# Editing a nanobody against a Eubacteriales cysteine hydrolase

A phenylalanine stands out at this site on a cysteine hydrolase from Eubacteriales, its ring projecting from a strand between acidic neighbours. The binder is a nanobody, and residues are numbered sequentially along each chain, not by an antibody scheme. All structures and effects on binding here are computed, not measured.

Target: MVLKKDYSDMKVALLVIDMQRVYAPGGAWQTPGFATVAGRIKNLCQLYERRLFTRHLAFEEAPGRWQCYNKAFSEINADAEAARLIPELEAIEHLEFDKYTYSALASGDLQAHLLAENYEEILICGVQTEFCVLSTLLNAVDLGFPITLIPDACAGTLPVFGSALISLVRRMPCQVQIKYTQDLLYGEYRN

Starting nanobody: EVQLVESGGGVVQPGGSLRLSCAASGFIISKRQMYWYRQAAGIERELIASINTRGVIWYVKSVKGRFTISRDNSENTMYLQMNSLRAEDTGLYYCATFEPNPKIFDVEVHWGQGTLVTVSS

Predicted complex (target, then binder):
Amino acid sequence: MVLKKDYSDMKVALLVIDMQRVYAPGGAWQTPGFATVAGRIKNLCQLYERRLFTRHLAFEEAPGRWQCYNKAFSEINADAEAARLIPELEAIEHLEFDKYTYSALASGDLQAHLLAENYEEILICGVQTEFCVLSTLLNAVDLGFPITLIPDACAGTLPVFGSALISLVRRMPCQVQIKYTQDLLYGEYRN
Amino acid sequence: EVQLVESGGGVVQPGGSLRLSCAASGFIISKRQMYWYRQAAGIERELIASINTRGVIWYVKSVKGRFTISRDNSENTMYLQMNSLRAEDTGLYYCATFEPNPKIFDVEVHWGQGTLVTVSS
């Protein structure tokens, strides 16, 4: 039997990207597979104390090309209820970080937290695979953070984006690891 | 200029209470994510509580249920109410904030000098 101390002594953060009501079934940006991914993320939250949740919010005064984005989605962005985390995650104790662009690291608060805490592993999951997850992942790679993608805890607008992200990450094996929810939740039972 | 000044530390018996204050100047405390850290001798600094701009609060497991973070926007001050204090709570307590976006590349942490909390019989 492998001792739990080998990995239970690691300082691990669970980074959950934008699990907001607007992406849930019935929301304006509803994402295929969202409910399944939400359940997987809720289960992962039981394993990790450092739960870092992000929310995508609209700029008050959008810079540059984000002005076009704010105009195009002004009705969606005006719905404060849709911007809330889904109830299942809102009820779980977490650190919460607002962001206004695709990368969760661009707003500064999350990056500062990660630098201050020196996590040995950062597990990334959430929505949407081809936008905020992708952008945050690549930014974390460039900054040298120990990022691990959990592909089956991510959802995007089409399945092909999940496959594409996995293919891209496999080109960066020193910088990014891939893990799946089953291995995180049940891995010791399979050995 | 951004400044943080902690106060309210002292010597207290196990089971006692203290209220720490973090007075902020140079910024509006409710517009930044704020943190409490503590550091015992010979140990790395530990994040123990945080509050974001919308009032979302997090506590480390060892203090949850005993410590309460809050802020008073009219005083521009954050507080840490510490109840049921234990010997392992002894240490230097810091409040902190980080440089807000859009100054992303120059991430800067502002710390105070800290306030000492000693829990001893």
């Amino acid at each position: 039997m492998v001792l739990k101390k080998d990995y239970s002594d690691m300082k691990v953060a669970l980074l959950v990207i934008d699990m907001q009501r607007v992406y849930a079934p019935g929301g304006a940006w509803q994402t295929p597979g969202f409910a399944t991914v939400a359940g997987r993320i809720k289960n992962l939250c039981q394993l990790y104390e450092r739960r870092l949740f992000t929310r995508h919010l609209a700029f008050e005064e959008a810079p540059g090309r984000w002005q076009c984005y704010n105009k195009a989605f002004s009705e969606i962005n005006a719905d404060a209820e849709a911007a809330r985390l889904i109830p299942e995650l809102e009820a779980i104790e977490h650190l919460e970080f607002d962001k206004y662009t695709y990368s969760a690291l661009a707003s500064g608060d999350l990056q500062a937290h990660l630098l201050a805490e020196n996590y040995e592993e950062i597990l990334i999951c959430g929505v949407q695979t081809e936008f905020c997850v992708l952008s945050t992942l690549l930014n974390a790679v460039d900054l040298g953070f120990p990022i691990t993608l959990i592909p089956d805890a991510c959802a995007g607008t089409l399945p092909v984006f999940g496959s594409a992200l996995i293919s891209l990450v496999r080109r960066m094996p020193c910088q990014v690891q891939i893990k799946y929810t089953q291995d995180l939740l049940y891995g010791e039972y399979r050995n | 200029e951004v400044q943080l000044v902690e106060s309210g530390g002292g010597v207290v018996q196990p089971g006692g209470s203290l209220r720490l204050s973090c007075a902020a100047s140079g910024f509006i405390i409710s517009k930044r994510q704020m943190y409490w850290y503590r550091q015992a001798a010979g140990i790395e600094r530990e994040l123990i509580a945080s509050i974001n701009t919308r009032g979302v609060i997090w506590y480390v497991k060892s203090v949850k249920g005993r410590f309460t973070i809050s802020r008073d926007n009219s005083e521009n001050t954050m507080y840490l109410q510490m109840n049921s204090l234990r010997a392992e709570d002894t240490g230097l307590y810091y409040c902190a904030t980080f440089e807000p976006n859009p100054k992303i590349f120059d991430v800067e942490v502002h710390w105070g000098q800290g306030t000492l909390v000693t829990v001893s019989s």

That phenylalanine is target F97. Below, edited residues belong to the binder and the residues they contact belong to the target. Each candidate is compared with the parent, the best design so far.

## Candidate 1

V56 in CDR2 rests on target H94 and E96, and F98 in CDR3 covers the helix residues A112 and A116. What does V56A/F98E do?

Prediction: It greatly destabilizes the modelled complex, leaving no reliable pose. A carboxylate probably suits the alanine patch poorly, although trimming V56 may contribute.

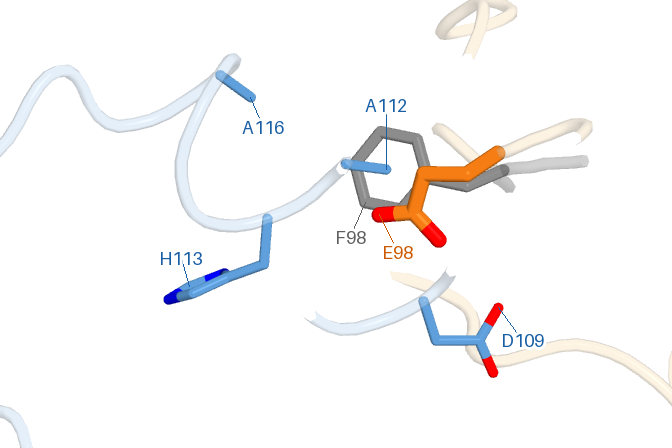
F98E near target A112, H113 and A116, with the old side chain gray, the new one orange and target residues blue. The close-ups each come from a single predicted structure, whose polar contacts are dashed; the text follows the consensus of the predictions, so the two can differ.

## Candidate 2

W58 in CDR2 lies across target R50, E93, H94 and L95. With V56 on H94 and E96 and F98 on the alanines, how does V56A/W58D/F98V fare?

Prediction: It is a far poorer predicted binder and cannot be placed with confidence. Every edit removes nonpolar surface, and aspartate near target E93 may add repulsion.

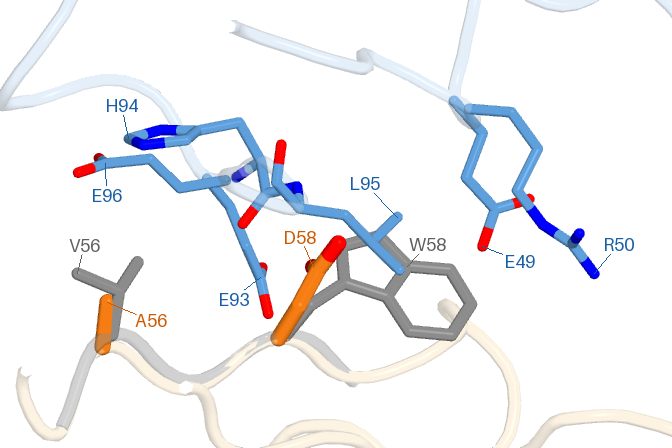
W58D and V56A beside target R50, E93, H94, L95 and E96.

## Candidate 3

Q33 in CDR1 leans on target F97. In CDR3, V107 meets A112 and L115, while D106 has no lasting partner. What follows from Q33I/D106E/V107L?

Prediction: The candidate is expected to bind more tightly and becomes the parent. I33 keeps F97 and adds D109, L107 extends to A116, and E106 stays free. Fuller hydrophobic packing is a likely reason, though no edit is tested alone.

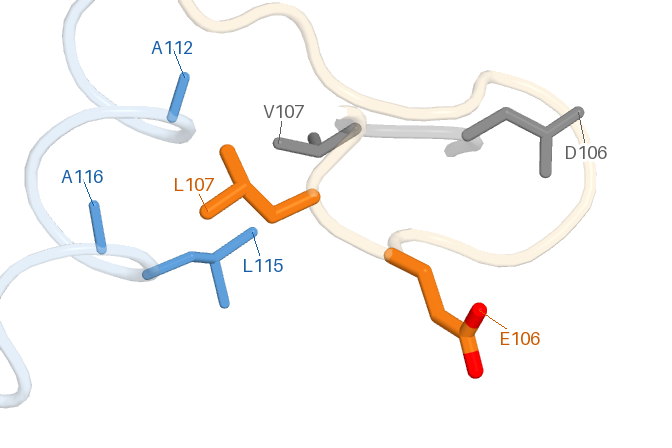
V107L and D106E with target A112, L115 and A116.

## Candidate 4

In CDR2, S50 grazes target L95 and N52 hydrogen-bonds to the backbone of E96. How does S50M/N52F compare?

Prediction: Computed binding is much weaker, with no dependable pose. Phenylalanine's side chain cannot make that hydrogen bond, and both larger residues may crowd the strand.

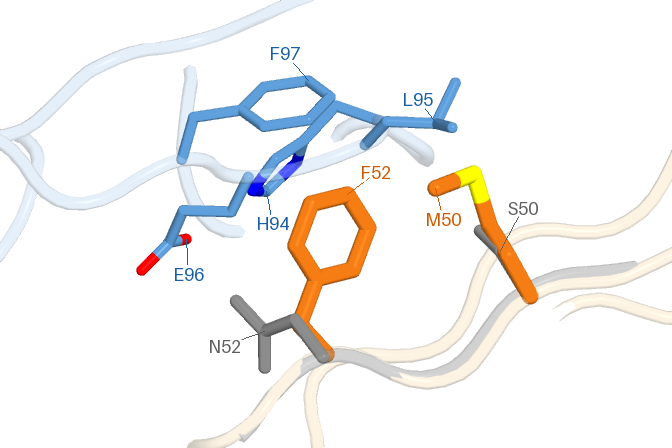
N52F and S50M along target H94, L95, E96 and F97.

## Candidate 5

I33 contacts target F97 and D109, while in CDR3 P100 sits on G108 and F105 on L143. What does I33V/P100V/F105N change?

Prediction: It is predicted to be harmless but no improvement, so the parent stays. V33 keeps only D109, V100 meets Q111 and A112, and N105 just brushes L143. Binder Y37 gains packing against target E117, and the gains and losses may cancel.

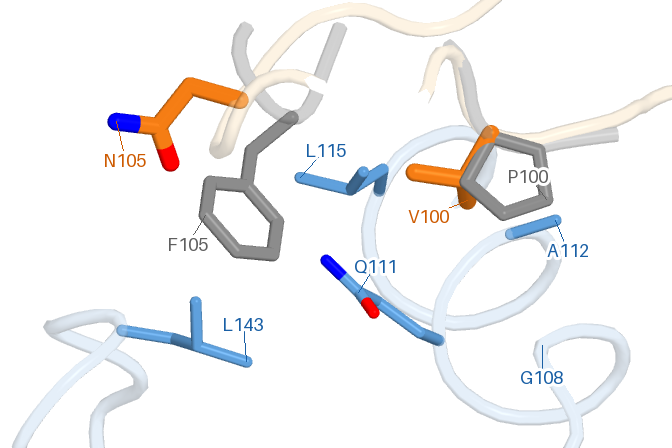
P100V and F105N near target G108, Q111, A112 and L143.

## Candidate 6

Y59 in CDR2 rests on target E93 and hydrogen-bonds to it through its own backbone. With I33 on F97 and D109 and F105 on L143, what comes of I33L/Y59P/F105L?

Prediction: It strongly destabilizes the modelled complex, and no trustworthy pose emerges. Proline lacks a backbone NH and restricts the chain, making Y59P a plausible but unproven cause.

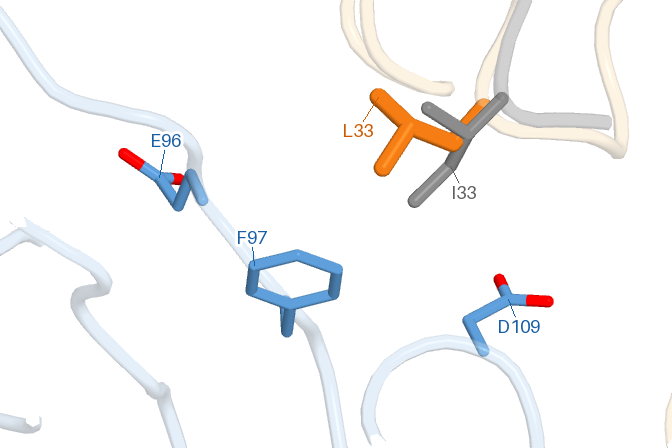
I33L beside target E96, F97 and D109.

## Candidate 7

I33 lies against target F97 and D109, and S50 skims L95. What is the effect of I33K/S50D?

Prediction: The pair is predicted to be very harmful, leaving the binder's position uncertain. Although D109 is acidic, burying charges beside F97 and L95 probably costs more than a salt bridge could repay.

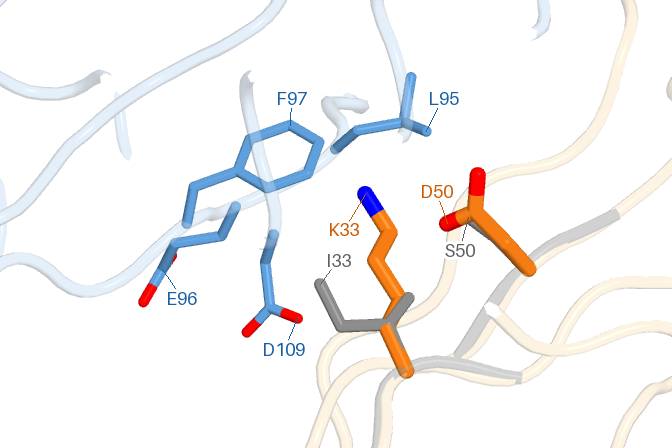
I33K and S50D with target L95, E96, F97 and D109.

## Candidate 8

T53 in CDR2 just reaches target D98, P100 rests on G108, and F105 on L143. How does T53K/P100A/F105N fare?

Prediction: It is a better predicted binder and becomes the parent. K53 forms a salt bridge with D109, and A100 fits against Q111 and A112. N105 hydrogen-bonds to Q111 and the L143 backbone while contacting L115 and L143, and binder Y37 settles against target E117.

The new polar contacts probably help. Candidate 5 also carries F105N but lacks these hydrogen bonds, so they may depend on the surrounding loop.

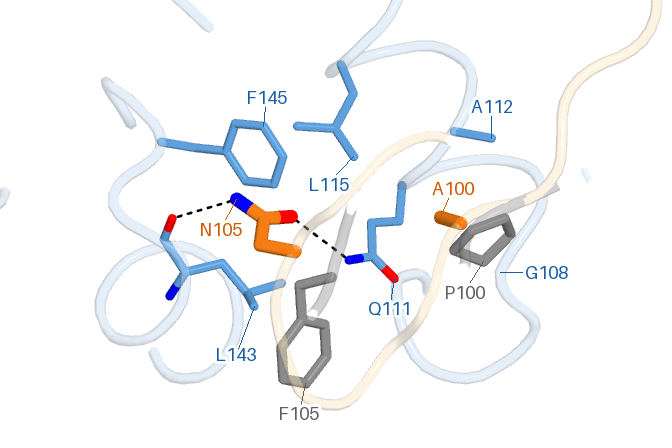
F105N and P100A among target Q111, A112, L115, L143 and F145.

## Candidate 9

In CDR2, N52 bonds to the backbone of target E96, I57 brushes E93 and H94, and Y59 holds E93. What does N52F/I57F/Y59S do?

Prediction: The candidate is expected to bind far more weakly. F52 lies on L95 and E96 without the hydrogen bond, F57 finds no stable partner, and S59 hardly reaches E93. Binder L47, R54 and V56 lose target R50, D98 and E96 respectively, suggesting a disturbed fit along the strand.

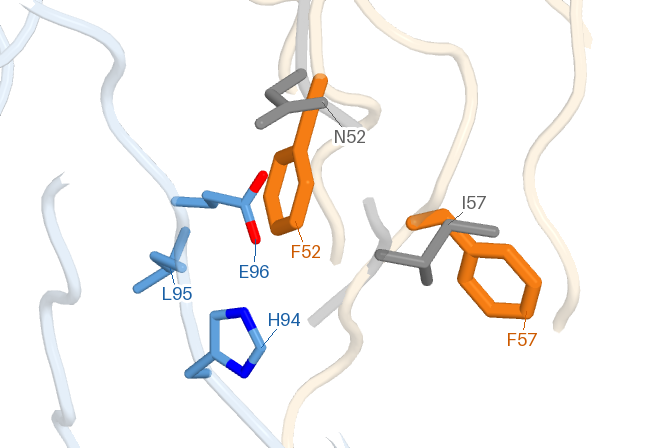
N52F and I57F near target H94, L95 and E96.

## Candidate 10

N52 bonds to target E96 and N105 to Q111 and L143, while L107 covers A112, L115 and A116. What follows from N52P/N105P/L107F?

Prediction: It severely destabilizes the computed complex, with no convincing pose. The prolines remove hydrogen-bonding amides and may distort both loops, and phenylalanine may overfill its place on the helix.

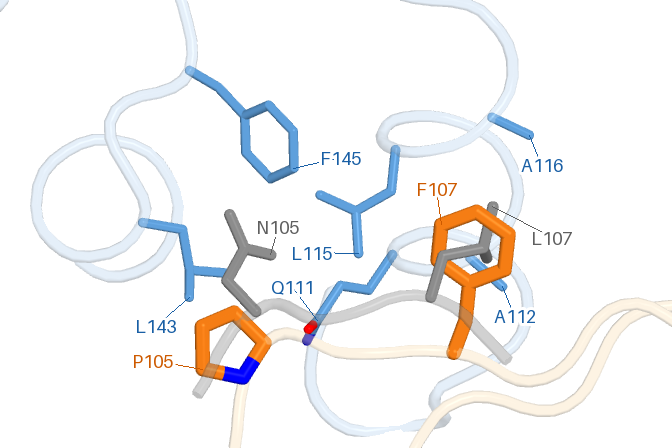
L107F and N105P facing target Q111, A112, L115, A116 and L143.

## Candidate 11

I57 skims target E93 and H94. In CDR3, the N101 backbone bonds to Q111, and P102 grazes Q111 and L143. How does I57T/N101D/P102V compare?

Prediction: Modelled binding is about unchanged, and the parent stays. T57 remains peripheral, D101 loses the hydrogen bond, and V102 presses on Q111, perhaps compensating.

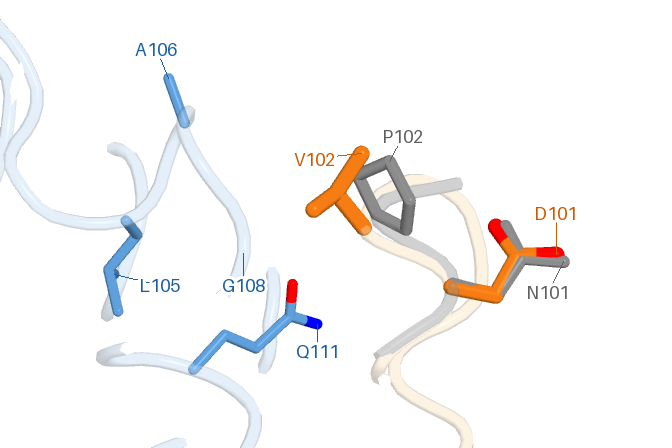
P102V and N101D near target G108 and Q111.

## Candidate 12

Y35 in CDR1 lightly contacts target L95, F97 and H113, and N52 bonds to the E96 backbone. What comes of Y35F/N52F?

Prediction: It is a much poorer predicted binder, without a reliable pose. Every candidate carrying N52F falls sharply, which points to the lost amide or added bulk, though the missing Y35 hydroxyl could also matter.

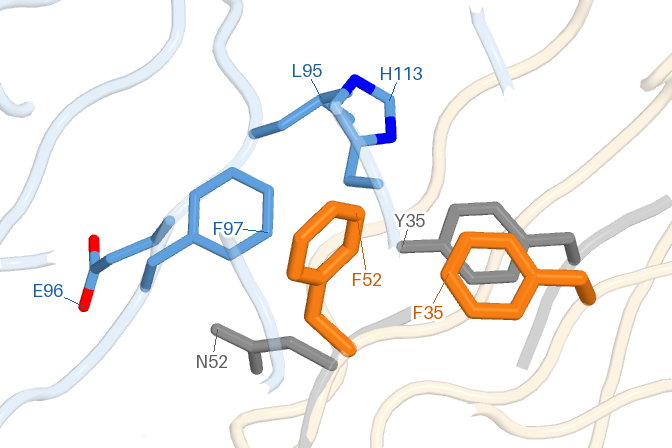
N52F and Y35F with target L95, E96, F97 and H113.

## Candidate 13

K53 pairs with target D109, and V56 sits on H94 and E96. What does K53H/V56Y change?

Prediction: It is predicted to bind more weakly. H53 hydrogen-bonds to D98 and Y56 to H94, but the D109 salt bridge goes, as does the backbone bond from binder Y59 to target E93. The bulky tyrosine may nudge CDR2 out of position.

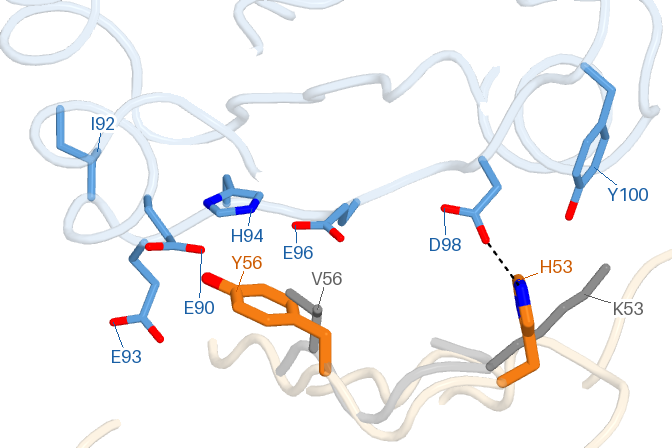
V56Y and K53H along target E93, H94, E96 and D98.

## Candidate 14

K53 pairs with target D109, F98 rests on A116, and A100 meets Q111 and A112. How does K53H/F98Y/A100M fare?

Prediction: The set is harmless in the model but is not kept. H53 again bonds to D98, and Y98 spreads over A112, H113 and A116. M100 has no lasting contact, and binder N105 loses its hydrogen bonds and its packing on target L115. Broader coverage by Y98 may offset those losses.

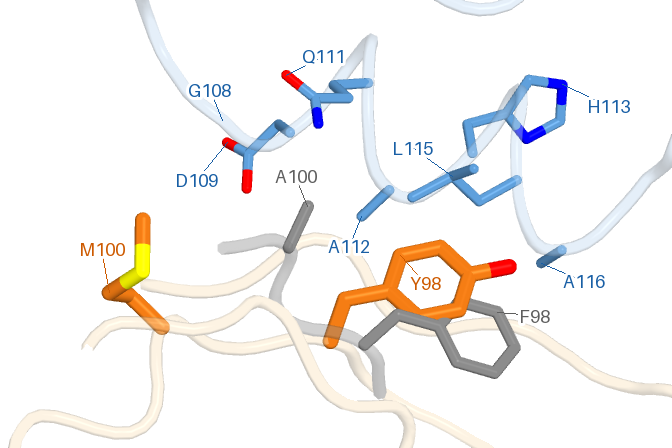
F98Y and A100M beside target Q111, A112, H113 and A116.

## Candidate 15

I57 only brushes target E93 and H94, and E108 in CDR3 has no regular partner. What is the effect of I57T/E108T?

Prediction: The pair is predicted to be helpful and is carried forward. T57 still only brushes the same residues and T108 remains free, so the contacts do not explain the gain.

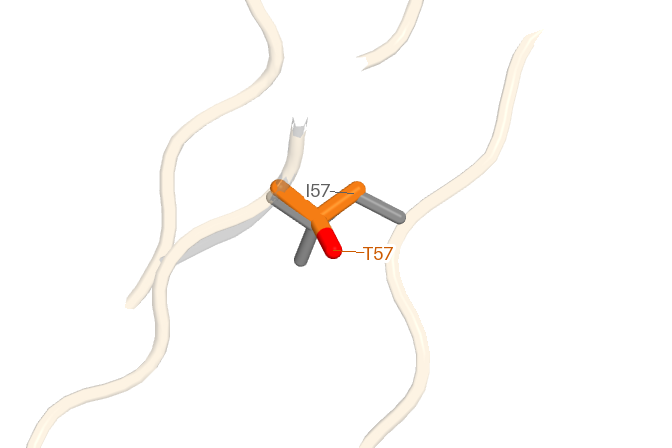
I57T, with no target residue near enough to be drawn.

## Candidate 16

R54 in CDR2 forms salt bridges with target E96 and D98, close to the like-charged R55. In CDR3, E99 grazes A112 and P102 grazes Q111. What does R54W/E99I/P102N do?

Prediction: It destabilizes the modelled complex, and the parent stays. W54 lies on target L57 and D98 and hydrogen-bonds to D98, while I99 and N102 have no stable contacts. Binder K53 leaves target D109 for target D98 and Y100, binder V56 gains target H94, and binder N101 loses its bond to target Q111. The new contacts probably fail to replace arginine's charge pairing.

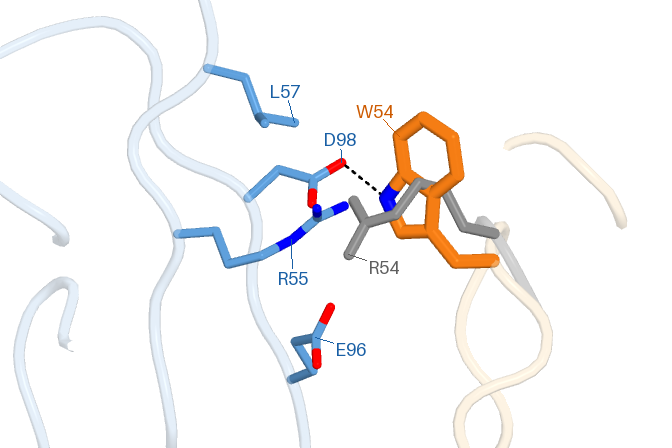
R54W among target R55, L57, E96 and D98.

## What the predictions favor

The best design is candidate 15, which carries Q33I/T53K/I57T/P100A/F105N/D106E/V107L/E108T. It is a far better predicted binder than the start, with a confidently modelled interface.

Final nanobody: EVQLVESGGGVVQPGGSLRLSCAASGFIISKRIMYWYRQAAGIERELIASINKRGVTWYVKSVKGRFTISRDNSENTMYLQMNSLRAEDTGLYYCATFEANPKINELTVHWGQGTLVTVSS

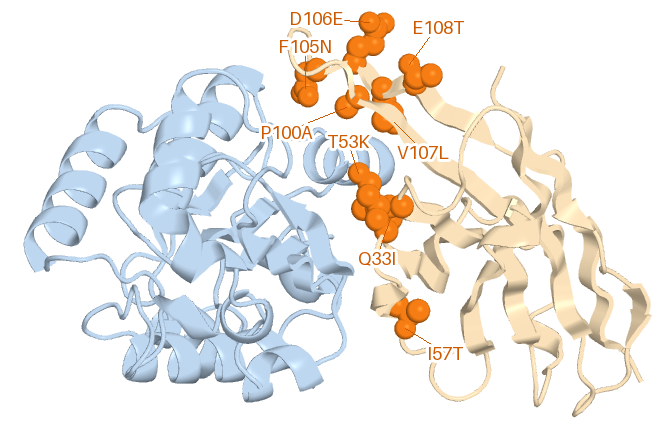
The whole final complex, with the target pale blue, the binder pale orange and side chains that differ from the start as orange spheres.

Along the target's strand and the loop before it, the predictions favor a CDR2 that combines polar pairing with packing. Binder N52 offers a small amide to the E96 backbone, positive K53 and R54 meet acidic D109, E96 and D98, W58 supplies a broad aromatic surface, and the Y59 backbone bonds to E93. The unedited framework residues Y37, L47, K61 and K64 add contacts with target E117, R50, E49 and E93.

On target F97 and the helix face of A112, L115 and A116, they favor nonpolar side chains: isoleucine at binder position 33, an aromatic ring at 98 and leucine at 107. A small A100 together with N105 suits the edge formed by target Q111 and L143.

They disfavor phenylalanine or proline at 52, proline at 59 or 105, charges at 33, 50, 58 or 98, and large aromatics at 54 or 56. Because these edits all come in groups, each preference remains an inference.